The target is the bacterial small ribosomal subunit protein bS18.

Target sequence: MKEFYPRKKKICQMCAGKSVDYKDVPIITKYINDKGKILPRRMTGACALHQRHIAREVKRARFMGLIPFVK

Starting antibody Fv, with each chain numbered sequentially: VH: QVELVQSGAEVKKPGESLKISCKGSGYTFTDYFVGWVRQAPGKGLEWMGIIDPELSLIRYSPSFQGQVTISADKSISTAYLQWSSLKASDTAMYYCARVTMETISYDLDYWGQGTLVTVSS VL: DIALTQPASVSGSPGQSITISCTGTSSVDLRYAYVSWYQQHPGKAPKLMIYEDSERPSGVSNRFSGSKSGNTASLTISGLQAEDEADYYCSSINSSTLTQVFGGGTKLTVL

Computed backbone of the complex, before any changes:
Amino acid sequence: MKEFYPRKKKICQMCAGKSVDYKDVPIITKYINDKGKILPRRMTGACALHQRHIAREVKRARFMGLIPFVK
Amino acid sequence: QVELVQSGAEVKKPGESLKISCKGSGYTFTDYFVGWVRQAPGKGLEWMGIIDPELSLIRYSPSFQGQVTISADKSISTAYLQWSSLKASDTAMYYCARVTMETISYDLDYWGQGTLVTVSS
Amino acid sequence: DIALTQPASVSGSPGQSITISCTGTSSVDLRYAYVSWYQQHPGKAPKLMIYEDSERPSGVSNRFSGSKSGNTASLTISGLQAEDEADYYCSSINSSTLTQVFGGGTKLTVL
């Protein structure tokens, strides 16, 4: 077991054409941790623009009741 | 600079209609929700509702559902709060505010200056 | 209905620490919801001071700290200063209605 897990360099999947939509709960939940917080950019690999998009989609999912505010 | 500028104070009579505005600048308006908060004179804050101006999704507090209309015109970066028939009990300060995207809840990071609405005979 | 209960007033002297409580009700259980705190000076718009129970926005003094134990959240102000005299509101989510709510507010007086 390693003491830490250095992140591989990630490319922004959304710049590469991946769609992130609040209605797709399995995809949205990959961007939040077990406390309900959005993962930081180093873990998502998203550029600043697409990280803001992820945040909006997560808030929309919570607005719609598709994911909880706290786990 | 992020700024929310609200329309000016209003003095109205019971039964009149009113639409007040909140214009956002210094940020991409459709990237954030806008919230509305009421504060009656000498009283506390009351959360009224929020709008996603990109999708026109609106959530009202149960206390305000059917009492007011929240809307937005994203082409001019403006949110609105509207009454079809004002009551004296609508006399209050009304704030708009931007919902931050950095938090889990609907936390309000930038606030307008408020619009005082006075409804009296 | 008051969704979050706060004391009506608290007071302290300059340099002291004070704590303002915020207790959930049957409609909002703070064990399962994050709490935010707002400061409002007379005639001014509120300012977000604490979010997610204990986090400070950029530009907020570290004299302000938030905590939560069970169904009660607390705002603590250390090194009390005259400009801290204001109204303080806690806020959280009602997960049944998917709406935000405010507590009744607490007037802090600096003596």

Every structure and binding outcome here is a computed prediction, not a measurement.

## Mutant 1: heavy 33 and 104

We begin with heavy phenylalanine 33 to tyrosine and heavy isoleucine 104 to leucine. The phenylalanine rests against target Lys59 and Arg60, the isoleucine against Gly36, Lys37, Arg62 and Phe69.

Modeled together, these mutations appear to impair binding severely. No reliable pose emerges, so we cannot say which is responsible. The starting design remains the incumbent.

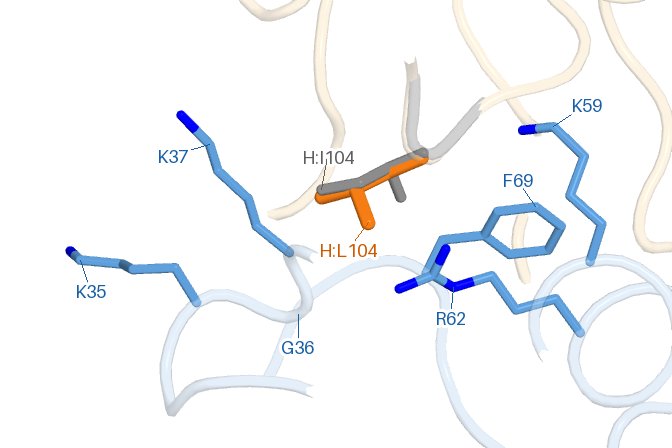
Heavy isoleucine 104 (gray) to leucine (orange), overlaid on the earlier pose, with target Lys37, Arg62 and Phe69 in blue. Throughout, dashed lines are the polar contacts of just the one model drawn; a bond that most other predictions lack is treated as absent in the text.

## Mutant 2: heavy 104 and 105

Next come heavy isoleucine 104 to valine, in that same patch, and heavy serine 105 to glycine. The serine's backbone hydrogen-bonds to target Lys59.

Predicted binding stays about level, and neither mutation is kept. Valine gives up target Gly36 but gains a backbone hydrogen bond to Arg62. Glycine preserves the Lys59 bond, which needs no side chain.

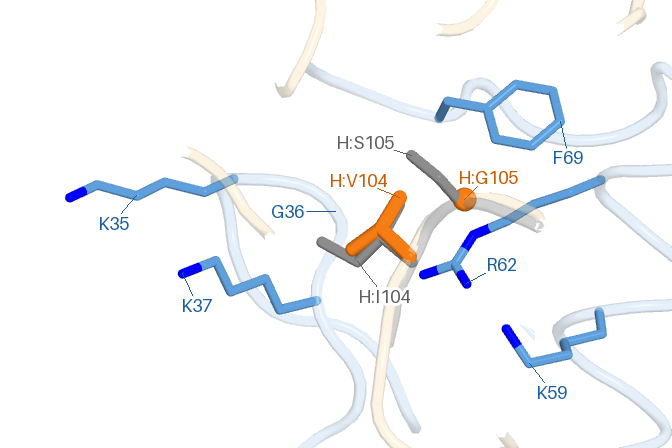
Heavy isoleucine 104 to valine and serine 105 to glycine, near target Lys59 and Arg62.

## Mutant 3: heavy 101, light 98

Now take heavy methionine 101 to tyrosine and light leucine 98 to isoleucine. The methionine lies along target Ala55, Arg56 and Lys59; the leucine only grazes Arg62 through Gly65 and Phe69.

As a pair, they appear binding-neutral in the model and are dropped. Tyrosine shifts to target Arg52 and Ala55, while isoleucine settles against Phe63 and Phe69. Gains and losses may cancel.

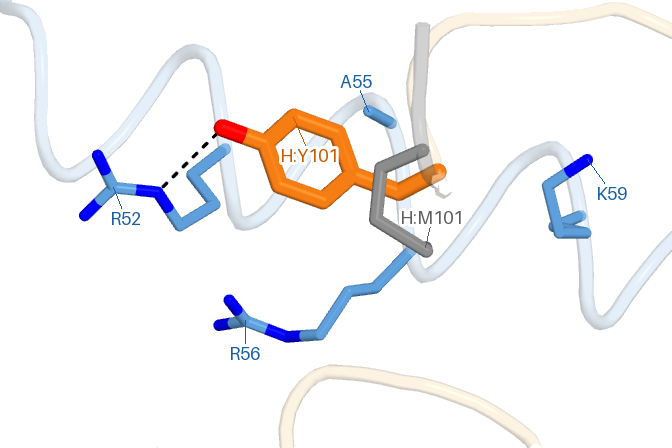
Heavy methionine 101 to tyrosine, beside target Arg52, Ala55, Arg56 and Lys59.

## Mutant 4: heavy 58 and 106

Here we have heavy isoleucine 58 to threonine and heavy tyrosine 106 to phenylalanine. The isoleucine skims target Phe63, and the tyrosine leans on Phe69.

Built from the incumbent, this mutant is predicted to bind about equally and is set aside. Threonine stays peripheral, and the new ring meets both target phenylalanines, suggesting that the tyrosine's hydroxyl is dispensable.

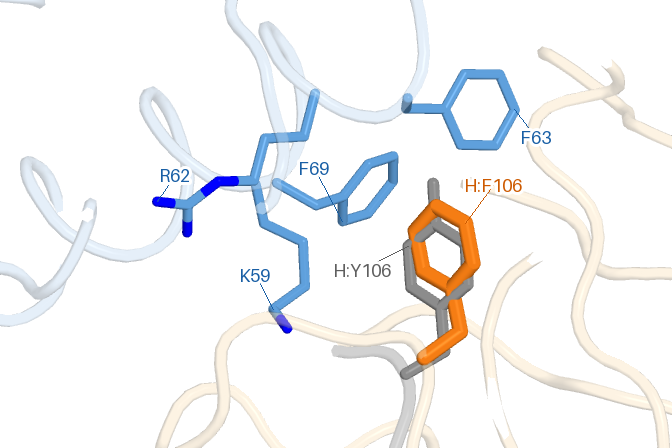
Heavy tyrosine 106 to phenylalanine, with target Phe63 and Phe69.

## Mutant 5: heavy 52

Consider heavy aspartate 52 to asparagine. The aspartate forms a salt bridge with target Arg60.

This mutation is predicted to strongly disfavor complex formation and is discarded. The model finds no dependable pose. Asparagine is nearly the same size but neutral, so the missing charge is the likely cause.

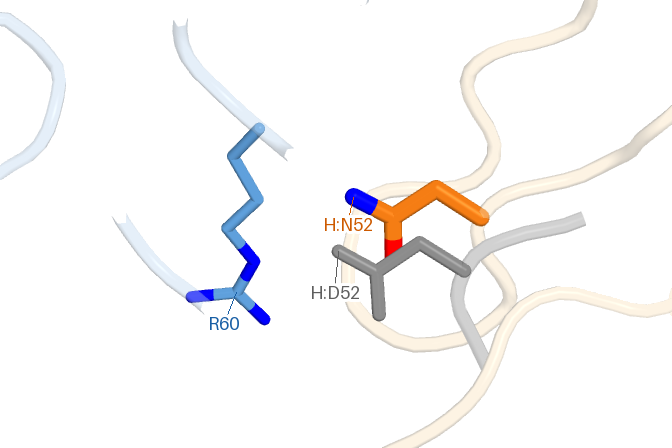
Heavy aspartate 52 to asparagine, with target Arg60.

## Mutant 6: heavy 104 and 105

Heavy isoleucine 104 to valine returns, with heavy serine 105 to glutamine. The isoleucine occupies the target patch around Arg62, and the serine's backbone holds Lys59.

The computed consequence for complex formation: little difference, so the incumbent stays. Valine's backbone again bonds to target Arg62, and glutamine's to Lys59. That main-chain bond seems indifferent to side-chain size.

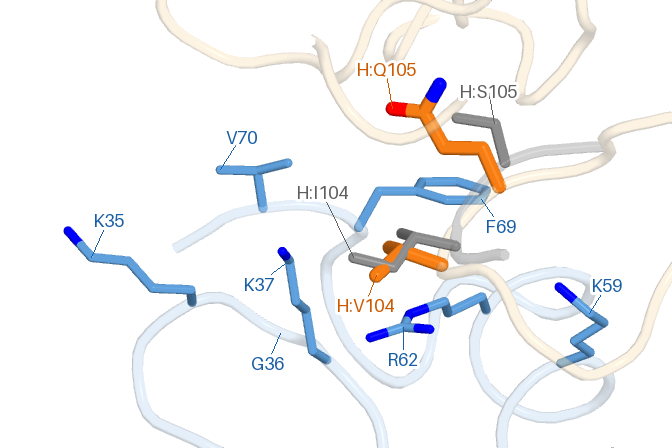
Heavy isoleucine 104 to valine and serine 105 to glutamine, near target Lys59, Arg62 and Phe69.

## Mutant 7: heavy 33 and 104

This time heavy isoleucine 104 to valine accompanies heavy phenylalanine 33 to tryptophan. Recall that the isoleucine touches target Gly36, Lys37, Arg62 and Phe69, and the phenylalanine Lys59 and Arg60.

The modeled pair appears to enhance binding, and both mutations enter the incumbent. Tryptophan keeps the old contacts and reaches target Phe63, while valine lets go of Gly36. Elsewhere, light Glu52 gains packing against target Lys37, and heavy Met101 loses target Ala55. The broader ring plausibly buries more surface, though neither mutation is tested alone.

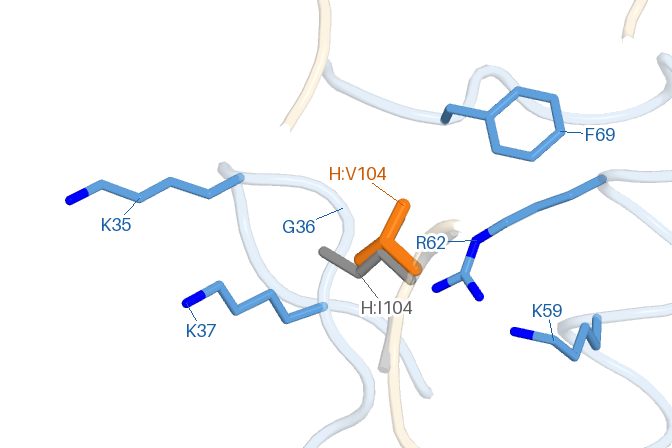
Heavy isoleucine 104 to valine, among target Lys37, Arg62 and Phe69.

## Mutant 8: heavy 104, light 32

We move to heavy valine 104 to methionine and light tyrosine 32 to phenylalanine. The valine nestles against target Lys37, Arg62 and Phe69; the tyrosine brushes Val70.

Predicted binding goes down, and the incumbent holds. The new phenylalanine remains marginal. Methionine adds target Gly36, but light Tyr34 and Glu52 lose their packing against target Lys37. Perhaps the longer side chain disturbs that lysine.

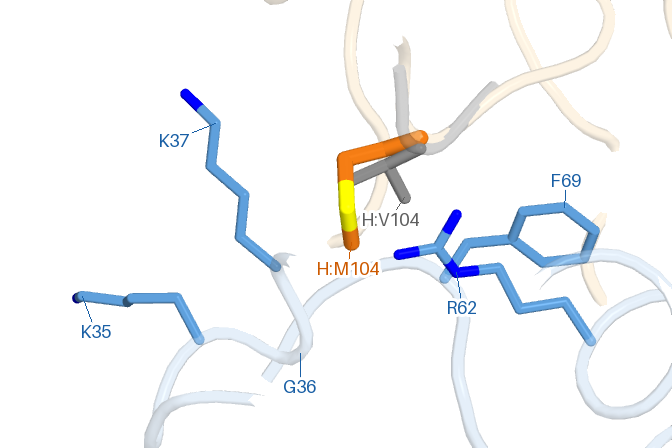
Heavy valine 104 to methionine, near target Gly36, Lys37, Arg62 and Phe69.

## Mutant 9: heavy 104, light 98

What about heavy valine 104 to tyrosine with light leucine 98 to valine? Both old residues touch target Phe69, and heavy Val104 also meets target Lys37 and Arg62.

Taken together, they appear to disfavor binding in the model and are dropped. Those contacts survive, and tyrosine adds hydrogen bonds with target Arg62 and Val70, but light Glu52 again loses packing on target Lys37. Extra bonds may not repay the bulk, although the light mutation could also contribute.

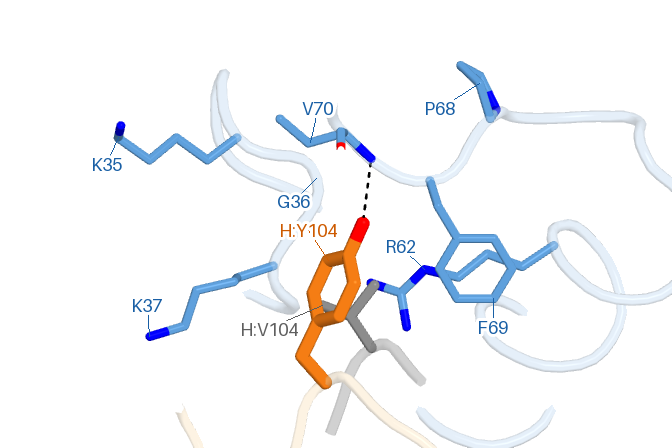
Heavy valine 104 to tyrosine, with target Lys37, Arg62, Phe69 and Val70.

## Mutant 10: heavy 58, light 34

Next are heavy isoleucine 58 to leucine and light tyrosine 34 to arginine. The isoleucine hardly reaches target Phe63. The tyrosine hydrogen-bonds to the target's Lys35 backbone and lies against Lys37 and Val70.

Beside the incumbent, this mutant is the weaker predicted binder and is not kept. Leucine stays peripheral. Arginine retains the tyrosine's contacts but puts positive charge beside target Lys37, which loses its salt bridge and packing with light Glu52. Repulsion is a plausible explanation.

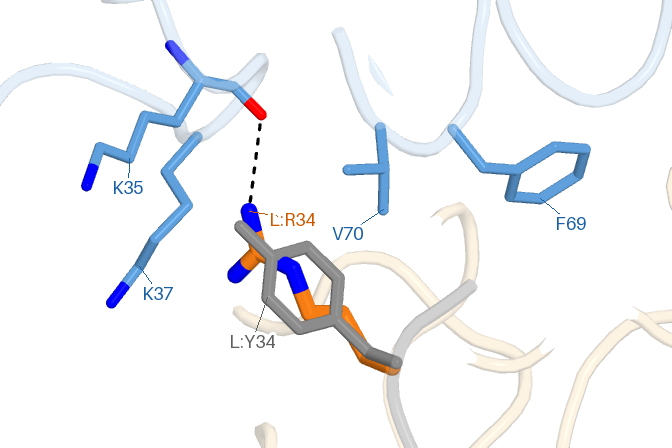
Light tyrosine 34 to arginine, beside target Lys35, Lys37 and Val70.

## Mutant 11: light 98

Now comes light leucine 98 to arginine. The leucine rests on target Phe69.

The mutation is predicted to favor complex formation and joins the incumbent. Arginine keeps target Phe69, adds Gly65 and hydrogen-bonds to the Phe63 backbone. Carbonyls near a helix end often lack partners, which may explain why a donor suits this spot.

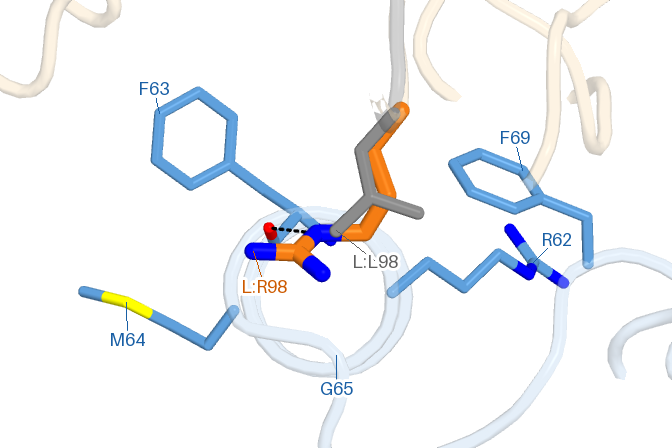
Light leucine 98 to arginine, with target Phe63, Gly65 and Phe69.

## Mutant 12: light 33

Take light alanine 33 to valine. The alanine makes only glancing contact with target Val70.

The predicted effect on the complex: essentially none, so alanine stays. Valine scarcely reaches the target either, probably sitting too far out to matter.

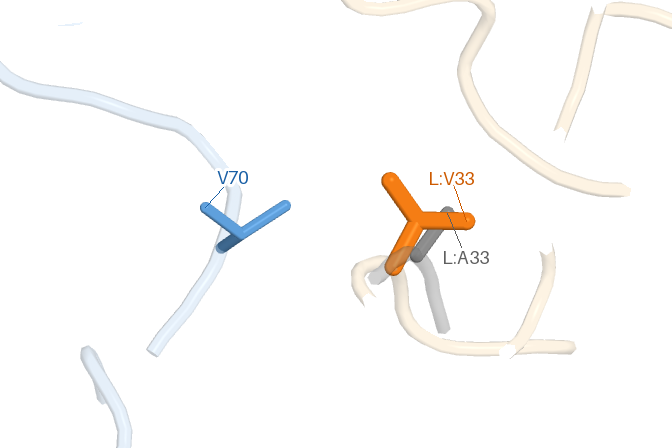
Light alanine 33 to valine, near target Val70.

## Mutant 13: light 32 and 98

Here are light tyrosine 32 to asparagine and light arginine 98 to glutamine. The tyrosine grazes target Val70; the arginine engages Phe63, Gly65 and Phe69.

When modeled, this pair appears to impair binding and is discarded. Asparagine remains at the fringe, while glutamine keeps only target Phe69. The lost hydrogen bond to the target backbone may be responsible, though the pairing leaves that open.

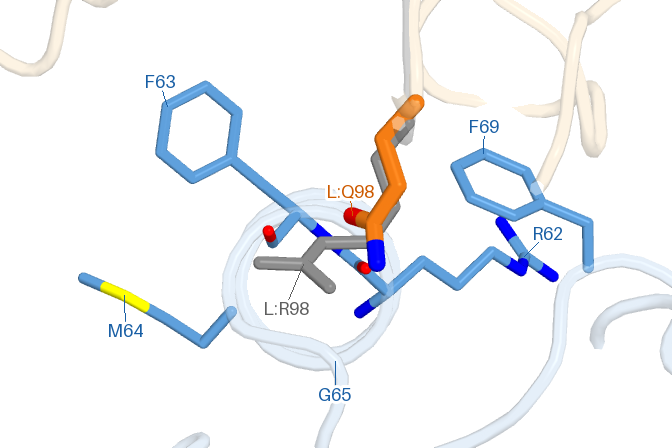
Light arginine 98 to glutamine, with target Phe63, Gly65 and Phe69.

## Mutant 14: heavy 105

Heavy serine 105 to glutamine now appears alone. The serine bonds through its backbone to target Lys59.

Computed binding goes down, so serine stays. That bond persists, and heavy Val104 even gains a backbone bond to target Arg62. The contacts do not explain the decline, and the contrast with mutant 6 suggests that context matters.

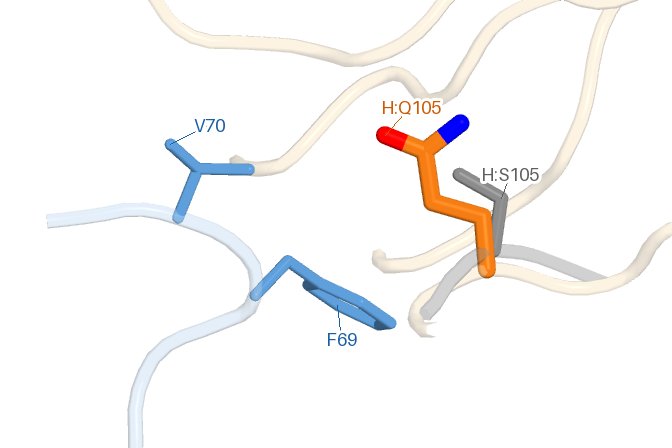
Heavy serine 105 to glutamine, with target Phe69 and Val70.

## Mutant 15: heavy 100, light 98

Consider heavy threonine 100 to lysine with light arginine 98 to asparagine. The threonine's backbone bonds to target Lys59; the arginine bonds to the Phe63 backbone and touches Gly65 and Phe69.

Together, they appear to favor binding in the model, and both are kept. Asparagine gives up target Gly65, retains Phe69 and hydrogen-bonds to the backbones of Arg62 and Phe63. Lysine only brushes target Lys59, which heavy Val99 now presses against. The short amide may fit the helix end better than glutamine does, but neither mutation can take sole credit.

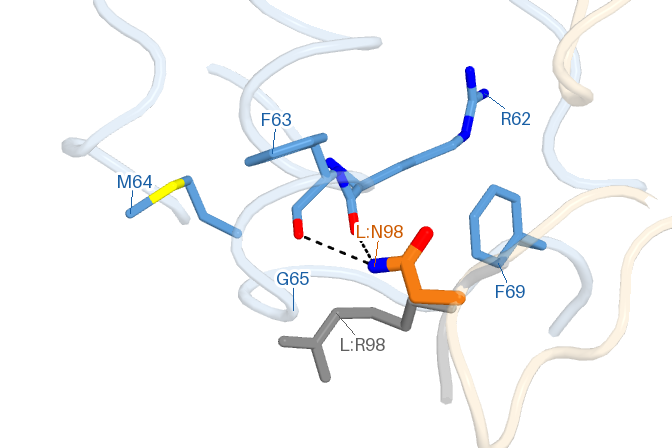
Light arginine 98 to asparagine, with target Arg62, Phe63 and Phe69.

## What this target wants

The best design is mutant 15, predicted to bind far better than the start. It carries heavy Trp33, Lys100 and Val104, and light Asn98.

Its sequence: VH: QVELVQSGAEVKKPGESLKISCKGSGYTFTDYWVGWVRQAPGKGLEWMGIIDPELSLIRYSPSFQGQVTISADKSISTAYLQWSSLKASDTAMYYCARVKMETVSYDLDYWGQGTLVTVSS VL: DIALTQPASVSGSPGQSITISCTGTSSVDLRYAYVSWYQQHPGKAPKLMIYEDSERPSGVSNRFSGSKSGNTASLTISGLQAEDEADYYCSSINSSTNTQVFGGGTKLTVL

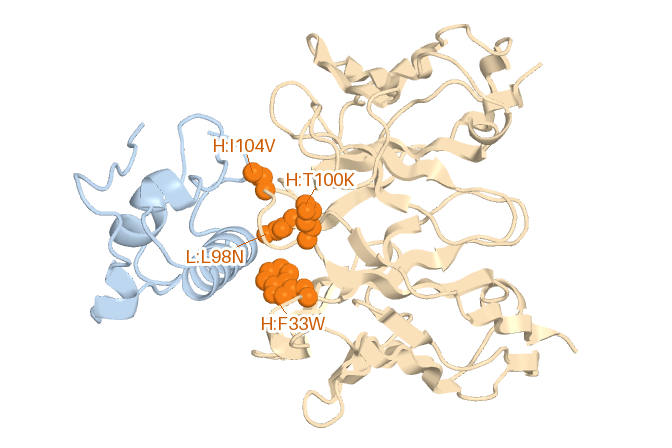
The final complex, with the target pale blue, the binder pale orange and the changed side chains as orange spheres.

The predictions favor acidic residues facing the target's basic ones: heavy Asp52 at target Arg60, heavy Asp31 at target Arg56, and light Glu52 and Glu55 at target Lys37. Around target Phe63, they favor aromatic and aliphatic packing from heavy Trp33, Ile50 and Leu57, while heavy Tyr106 and light Ile93 cover target Phe69.

They also lean toward a compact, beta-branched residue at heavy 104, backbone bonds from heavy Thr103 and Ser105 to target Lys59, and a donor at light 98 that reaches the target's Phe63 backbone.

They argue against neutralizing heavy Asp52 and, in the later background, against glutamine at heavy 105. Less certainly, since these mutations come in pairs, they discourage positive charge at light 34, methionine or tyrosine at heavy 104, and combining heavy Tyr33 with heavy Leu104.